Engineer: The target is HPr, a MarR family regulator of protease production from Bacillaceae: MEAMEFHKYLNMFRGAYKVLEEDWQRSAREIGLTLAEQHTLWIIQIEGKATMSRVAEVGLWDLSTVMQMMKRLKEKGLVQTSKNEEDLRVSYVVLTTLGEEKVEASKGFTHRLENFLDNCEANEEDLTYIYEFLRRINQTYHGDGFINWVESGAENGSSE

The starting design is a 64-residue minibinder: DDDDEEEAREALQFASFFFLQYRQAKKDGASPKKLFKYLFYILLSLLYAALASIASRRSREAFS

Backbone model:
Amino acid sequence: MEAMEFHKYLNMFRGAYKVLEEDWQRSAREIGLTLAEQHTLWIIQIEGKATMSRVAEVGLWDLSTVMQMMKRLKEKGLVQTSKNEEDLRVSYVVLTTLGEEKVEASKGFTHRLENFLDNCEANEEDLTYIYEFLRRINQTYHGDGFINWVESGAENGSSE
Amino acid sequence: DDDDEEEAREALQFASFFFLQYRQAKKDGASPKKLFKYLFYILLSLLYAALASIASRRSREAFS
């Protein structure tokens, strides 16, 4: 399969991925945020409170990027820092009431891809085929430890 | 080429974001349909990230 066939697959996946990206970009704009800012608020809500380092880890951002985002979110009144608690020099970020309202508002948007999935015949069997293919790749190159982490981590077995 | 690498990185960020949402939804006892949607978003993002990485690599190989 040469460049022509690879190009067809690349663009089919890019097209589907772009639907997902555009849906989430649209919801972010509707609540007045960038996509990264929206992601950051969701991360904080799910974690309850988070350090800058934790947000960077989950979001796969450089720490400096996270610090700049948090400055903007604080200026918008969506987050607040809590520093010098019992944990000495650790600063935590939590949502304000307005930040919580923004996250909840973002959950109210119905996305095109979500509608497609709700109305199509796609089901767990379709995902299982793709999952098993990816599982073989990951098992080959990352081993059973990674596989066990993924499959056990989906259980909620990792508390704090 | 460097656009492909950036898109791969951004797609990985989406995958990580949806994985966090999936874990929380599972803890909350979300319906199988909701969990299915998160799993689909994760797989789509990872597959695109992998393909974009391959495209970047093929561009470098064609150059050499």

How does it sit?

Analyst: Its first helix lies against target Tyr17, Trp24, His39 and Trp42 and reaches the Leu60 loop. Its second covers target Phe6, Leu10, Phe13 and Leu117. Every structure and binding outcome here comes from computation rather than experiment.

Engineer: What does Phe14Met do to the binder?

Analyst: Phe14 touches target Tyr17, Glu21, Trp24, Leu35 and His39. The variant ranks higher and becomes the baseline. Methionine keeps only Tyr17 and Leu35, but binder Phe17 gains target Leu35 and Gln38. A flexible chain may let that neighbouring ring settle.

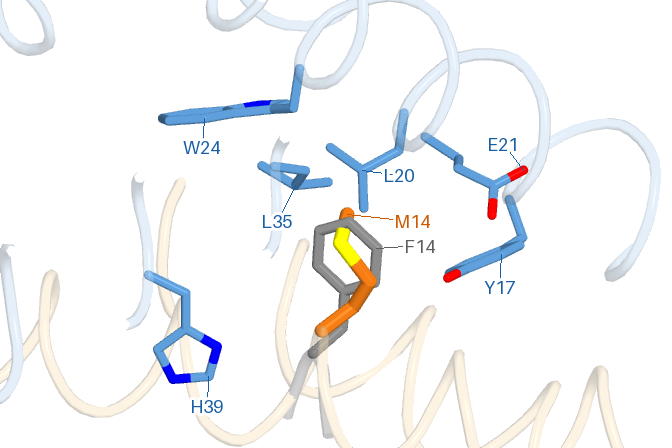
Phe14Met near target Tyr17, Trp24 and Leu35, with the old side chain gray, the new orange and target residues blue. Dashes in these pictures mark polar contacts in a single prediction; the description keeps to bonds found in a majority of the models.

Engineer: And Leu44Phe?

Analyst: Leu44 rests against target Phe13, Ala16 and Tyr17. The mutation is predicted to be harmful. The ring adds target Leu113, but binder Ala11, Met14 and Ser45 all lose Tyr17, suggesting that the bulk disturbs nearby packing.

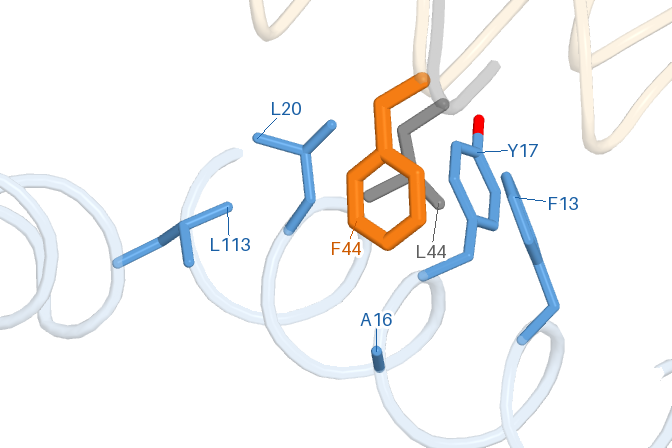
Leu44Phe among target Phe13, Ala16, Tyr17 and Leu113.

Engineer: What about Asp1Ser?

Analyst: Asp1 has no stable target contact. The change is predicted to be harmless, but brings no gain and is not kept. Serine finds no steady partner either, which probably explains it.

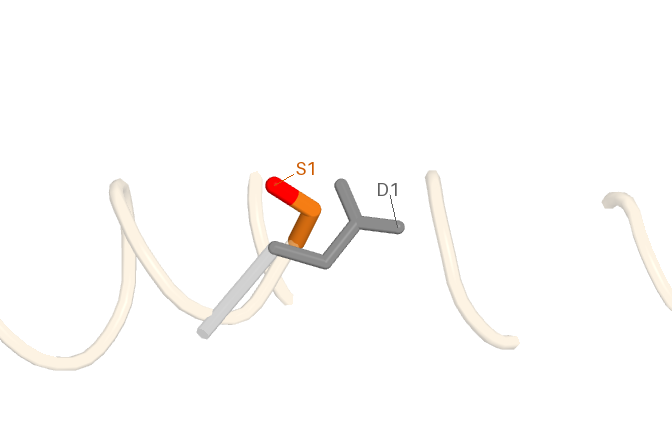
Asp1Ser, with no target residue close enough to draw.

Engineer: How does Phe17Tyr+Phe40Asp fare?

Analyst: Phe17 nestles among target Trp24, Leu35, Gln38, His39 and Trp42, while Phe40 meets target Leu117. This variant ranks far lower and cannot be placed reliably. Burying a hydroxyl or a charge could be costly, but neither mutation can be blamed alone.

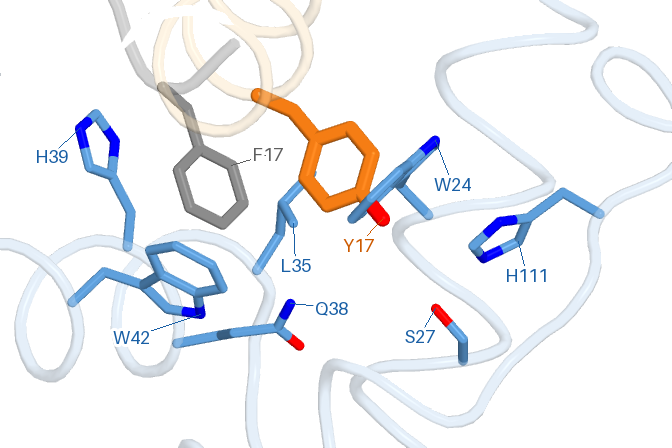
Phe17Tyr, laid onto the earlier design's pose, near target Trp24, His39 and Trp42.

Engineer: And Leu20Glu?

Analyst: Binder Leu20 contacts target Ile43, Ile46 and Val58. Glutamate is predicted to be very harmful. The binder's placement becomes uncertain, plausibly because this hydrophobic patch cannot repay the cost of stripping water from a carboxylate.

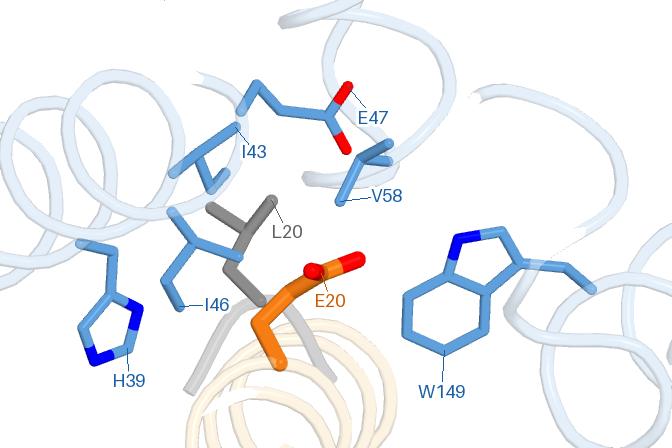
Leu20Glu near target Ile43, Ile46 and Val58.

Engineer: What happens with Gln13Tyr?

Analyst: Gln13 lies against target Leu60 and hydrogen-bonds to its backbone. The variant ranks much lower, with no dependable pose. A rigid, bulky ring presumably cannot reproduce the amide's bond to that loop.

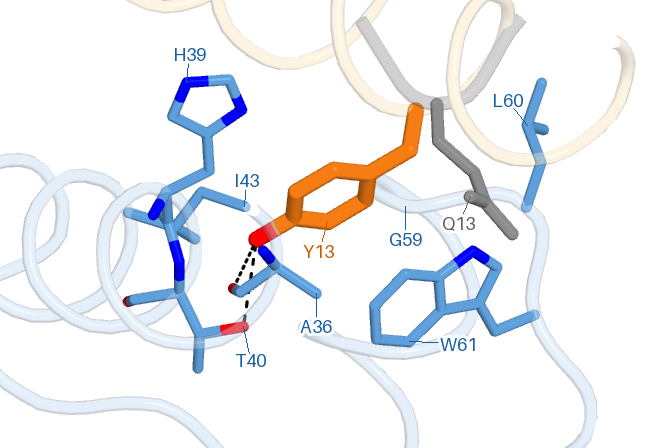
Gln13Tyr near target Gly59, Leu60 and Trp61.

Engineer: And Tyr41Ile?

Analyst: Tyr41 touches target Leu20, Leu113 and Leu117. The ranking hardly moves, so tyrosine stays. Isoleucine keeps Leu20 and Leu117 and trades Leu113 for target Glu114, while contacts along the first helix shuffle. A smaller hydrophobic group apparently suffices.

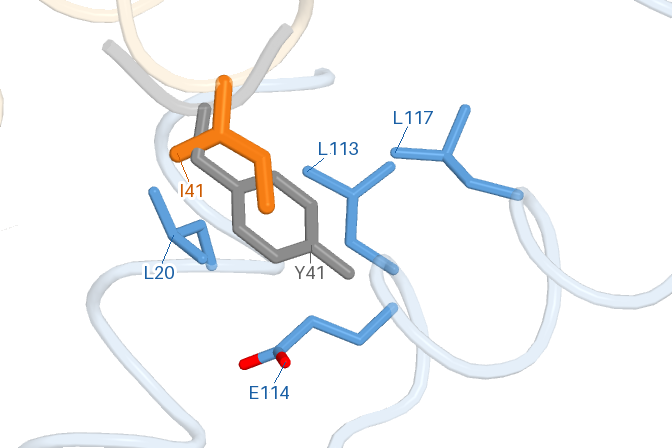
Tyr41Ile beside target Leu20, Leu113, Glu114 and Leu117.

Engineer: What does Ser16Met do?

Analyst: Ser16 hydrogen-bonds to the backbone of target Val58. Replacing it is predicted to be strongly harmful. Methionine reaches target Leu60 but loses the bond, and binder Phe17 and Gln21 give up some packing. The site seems to suit a small polar group.

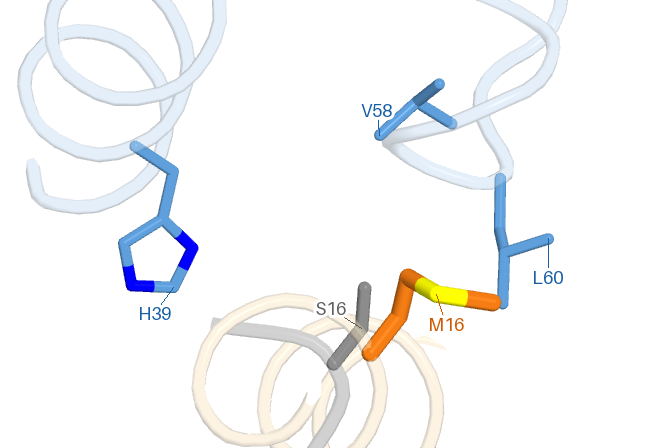
Ser16Met near target His39, Val58 and Leu60.

Engineer: How about Phe18Met?

Analyst: Phe18 leans on target Leu20 and Trp24. This mutation is predicted to be helpful and joins the baseline. Met18 keeps only Trp24, while binder Met14 exchanges target Leu35 for Leu20 and Glu21, and binder Glu10 gains a backbone hydrogen bond to target Tyr17. Removing the ring may let the helix seat differently.

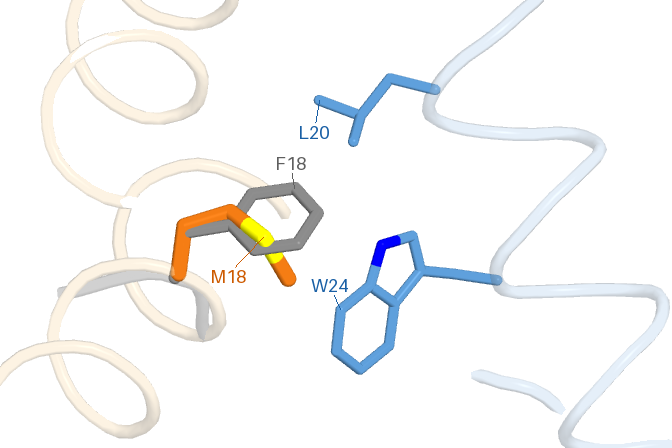
Phe18Met beside target Leu20 and Trp24.

Engineer: And Arg58Leu?

Analyst: Arg58 lies along target Phe6. The variant ranks about level with the baseline, which stands. Leucine only grazes the ring, so this peripheral contact probably contributes little.

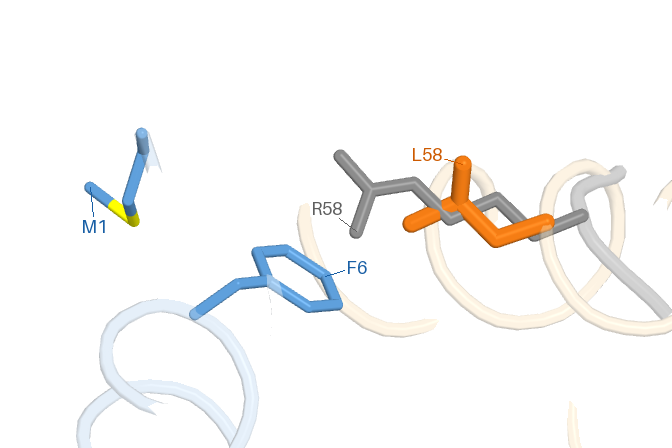
Arg58Leu near target Met1 and Phe6.

Engineer: What about Asp4Phe+Leu47Ser?

Analyst: Asp4, originally paired with target Arg14, has no steady contact in the baseline, and Leu47 touches target Phe13. The pair ranks higher, and both are carried forward. Phe4 reaches target Leu10, Ser47 still meets Phe13, and binder Glu7 regains a salt bridge to Arg14. Added hydrophobic coverage could explain the gain, but neither mutation appears alone.

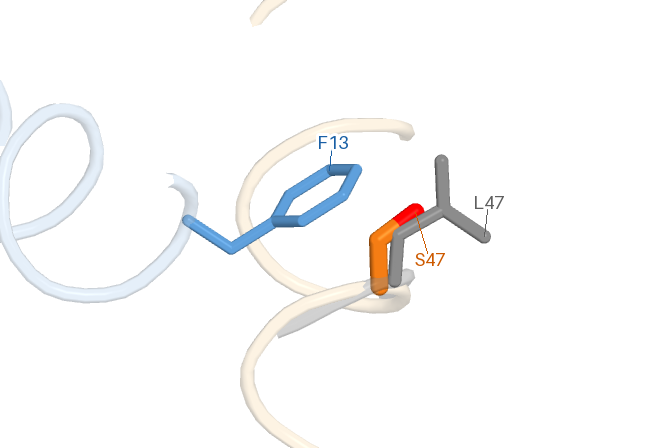
Leu47Ser beside target Phe13.

Engineer: And Leu12Ala?

Analyst: Leu12 just brushes target Leu60. Trimming it is predicted to be harmless, and the baseline is unchanged. Alanine's contact is equally faint, suggesting that the longer chain does little at the interface.

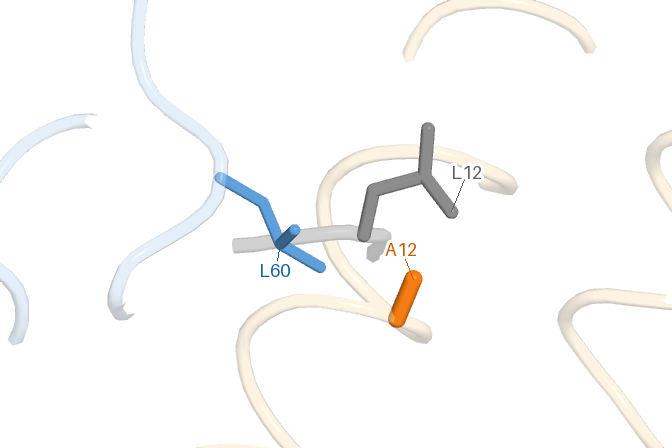
Leu12Ala near target Leu60.

Engineer: How does Gln21Leu+Lys37Arg compare?

Analyst: Gln21 sits against target Trp24 and Trp42. Lys37 touches target Glu114 and Leu117 and forms salt bridges with Glu114 and Asp118. The variant ranks about the same and is not adopted. Both replacements preserve those interactions, arginine supplying the same charge, which likely accounts for the tie.

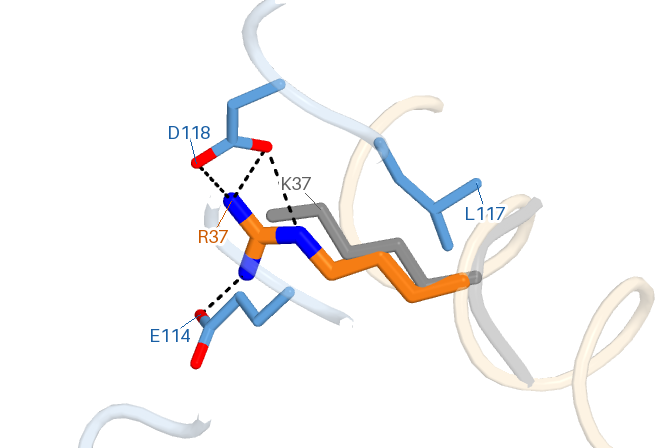
Lys37Arg near target Glu114, Leu117 and Asp118, with the old binder laid onto the new pose.

Engineer: And Asp28Ile+Ala52Ile?

Analyst: Asp28 scarcely reaches target Lys107, and Ala52 skims target Leu10. Together the mutations rank lower. Ile28 has no stable partner, Ile52 still only skims Leu10, and binder Phe4 loses its contact there. That loss may matter, though the contacts do not show which mutation is responsible.

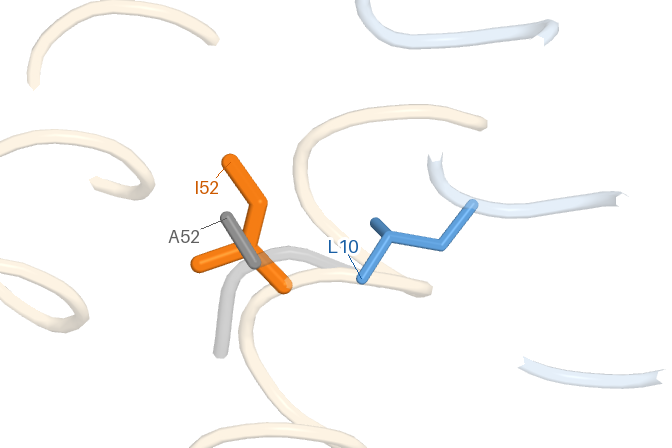
Ala52Ile near target Leu10.

Engineer: What happens with Tyr48Gly+Leu51Ile?

Analyst: Tyr48 spans target Phe13, Arg14 and Tyr17 and hydrogen-bonds to Arg14. Leu51 covers target Phe6, Leu10 and Phe13. The combination is predicted to be severely harmful. Glycine retains only a trace of contact with Tyr17, Ile51 trades Phe6 for Arg14, and binder Phe4, Met14 and Ala55 lose contacts. Losing the ring and loosening the helix with glycine are plausible causes, but isoleucine's share is unknown.

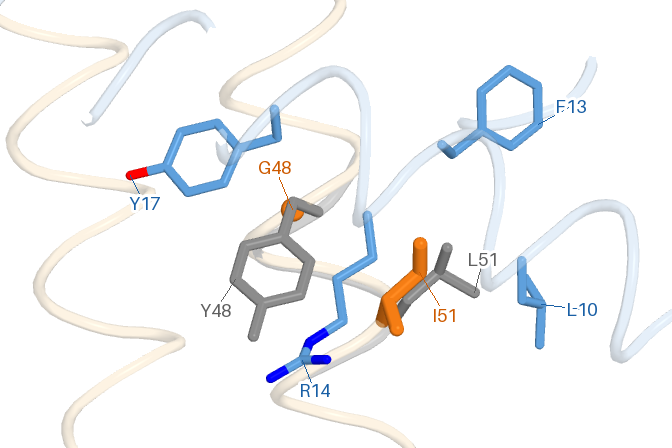
Tyr48Gly+Leu51Ile near target Leu10, Phe13, Arg14 and Tyr17, with the old binder laid onto the new pose.

Engineer: And Glu7Asp?

Analyst: Glu7 forms a salt bridge with target Arg14. The ranking is essentially unchanged, so glutamate stays. The shorter aspartate hardly reaches target Arg14 or Lys18, implying that the bridge is dispensable.

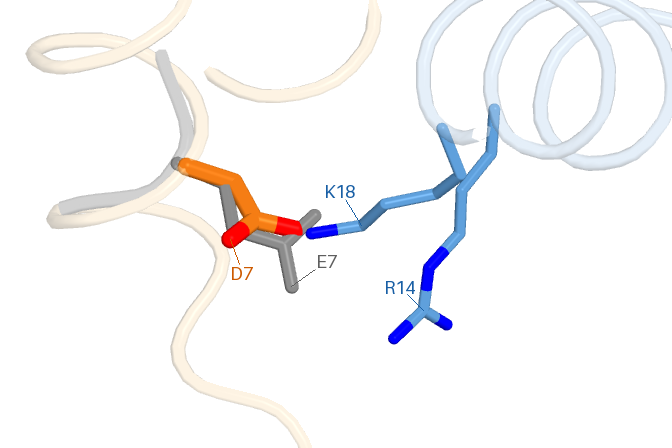
Glu7Asp near target Arg14 and Lys18.

Engineer: Which design comes out best overall?

Analyst: The one carrying Asp4Phe+Phe14Met+Phe18Met+Leu47Ser, which ranks far higher than the start and has a confidently predicted interface: DDDFEEEAREALQMASFMFLQYRQAKKDGASPKKLFKYLFYILLSLSYAALASIASRRSREAFS

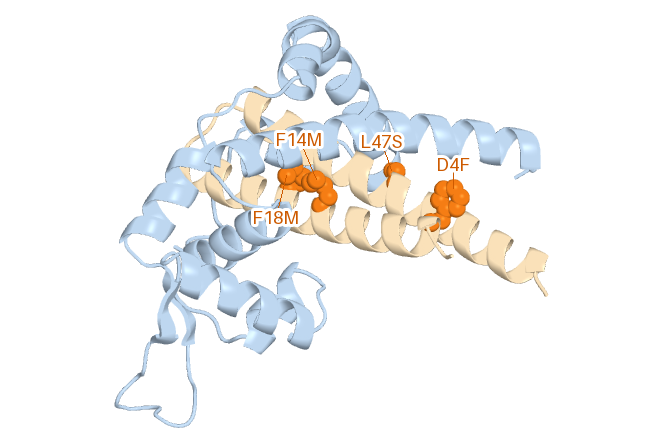
The final complex, with the target pale blue, the binder pale orange and side chains that differ from the start as orange spheres.

Engineer: What does this target want from a binder?

Analyst: The predictions favor well-fitted hydrophobic packing with precise hydrogen bonds at its edge. On the binder's first helix, that means flexible methionines rather than phenylalanines at 14 and 18, and a nonpolar residue at 20 facing target Ile43 and Ile46. Binder Gln13 and Ser16 supply the bonds to the target's backbone.

They also favor keeping binder Phe17, Phe40, Tyr48 and Leu51 against the target's aromatic and aliphatic surfaces, and adopting Phe4 with Ser47, although that evidence comes from paired mutations. Either lysine or arginine at binder position 37 complements target Glu114 and Asp118, while binder positions 1, 7, 12, 41 and 58 tolerate the substitutions tried.

For predicted binding, avoid a negative charge at binder position 20, large replacements at 13 and 16, and phenylalanine at 44. Judge each side chain by its effect on its neighbours too, since one that touches more of the target can still leave the design ranking lower.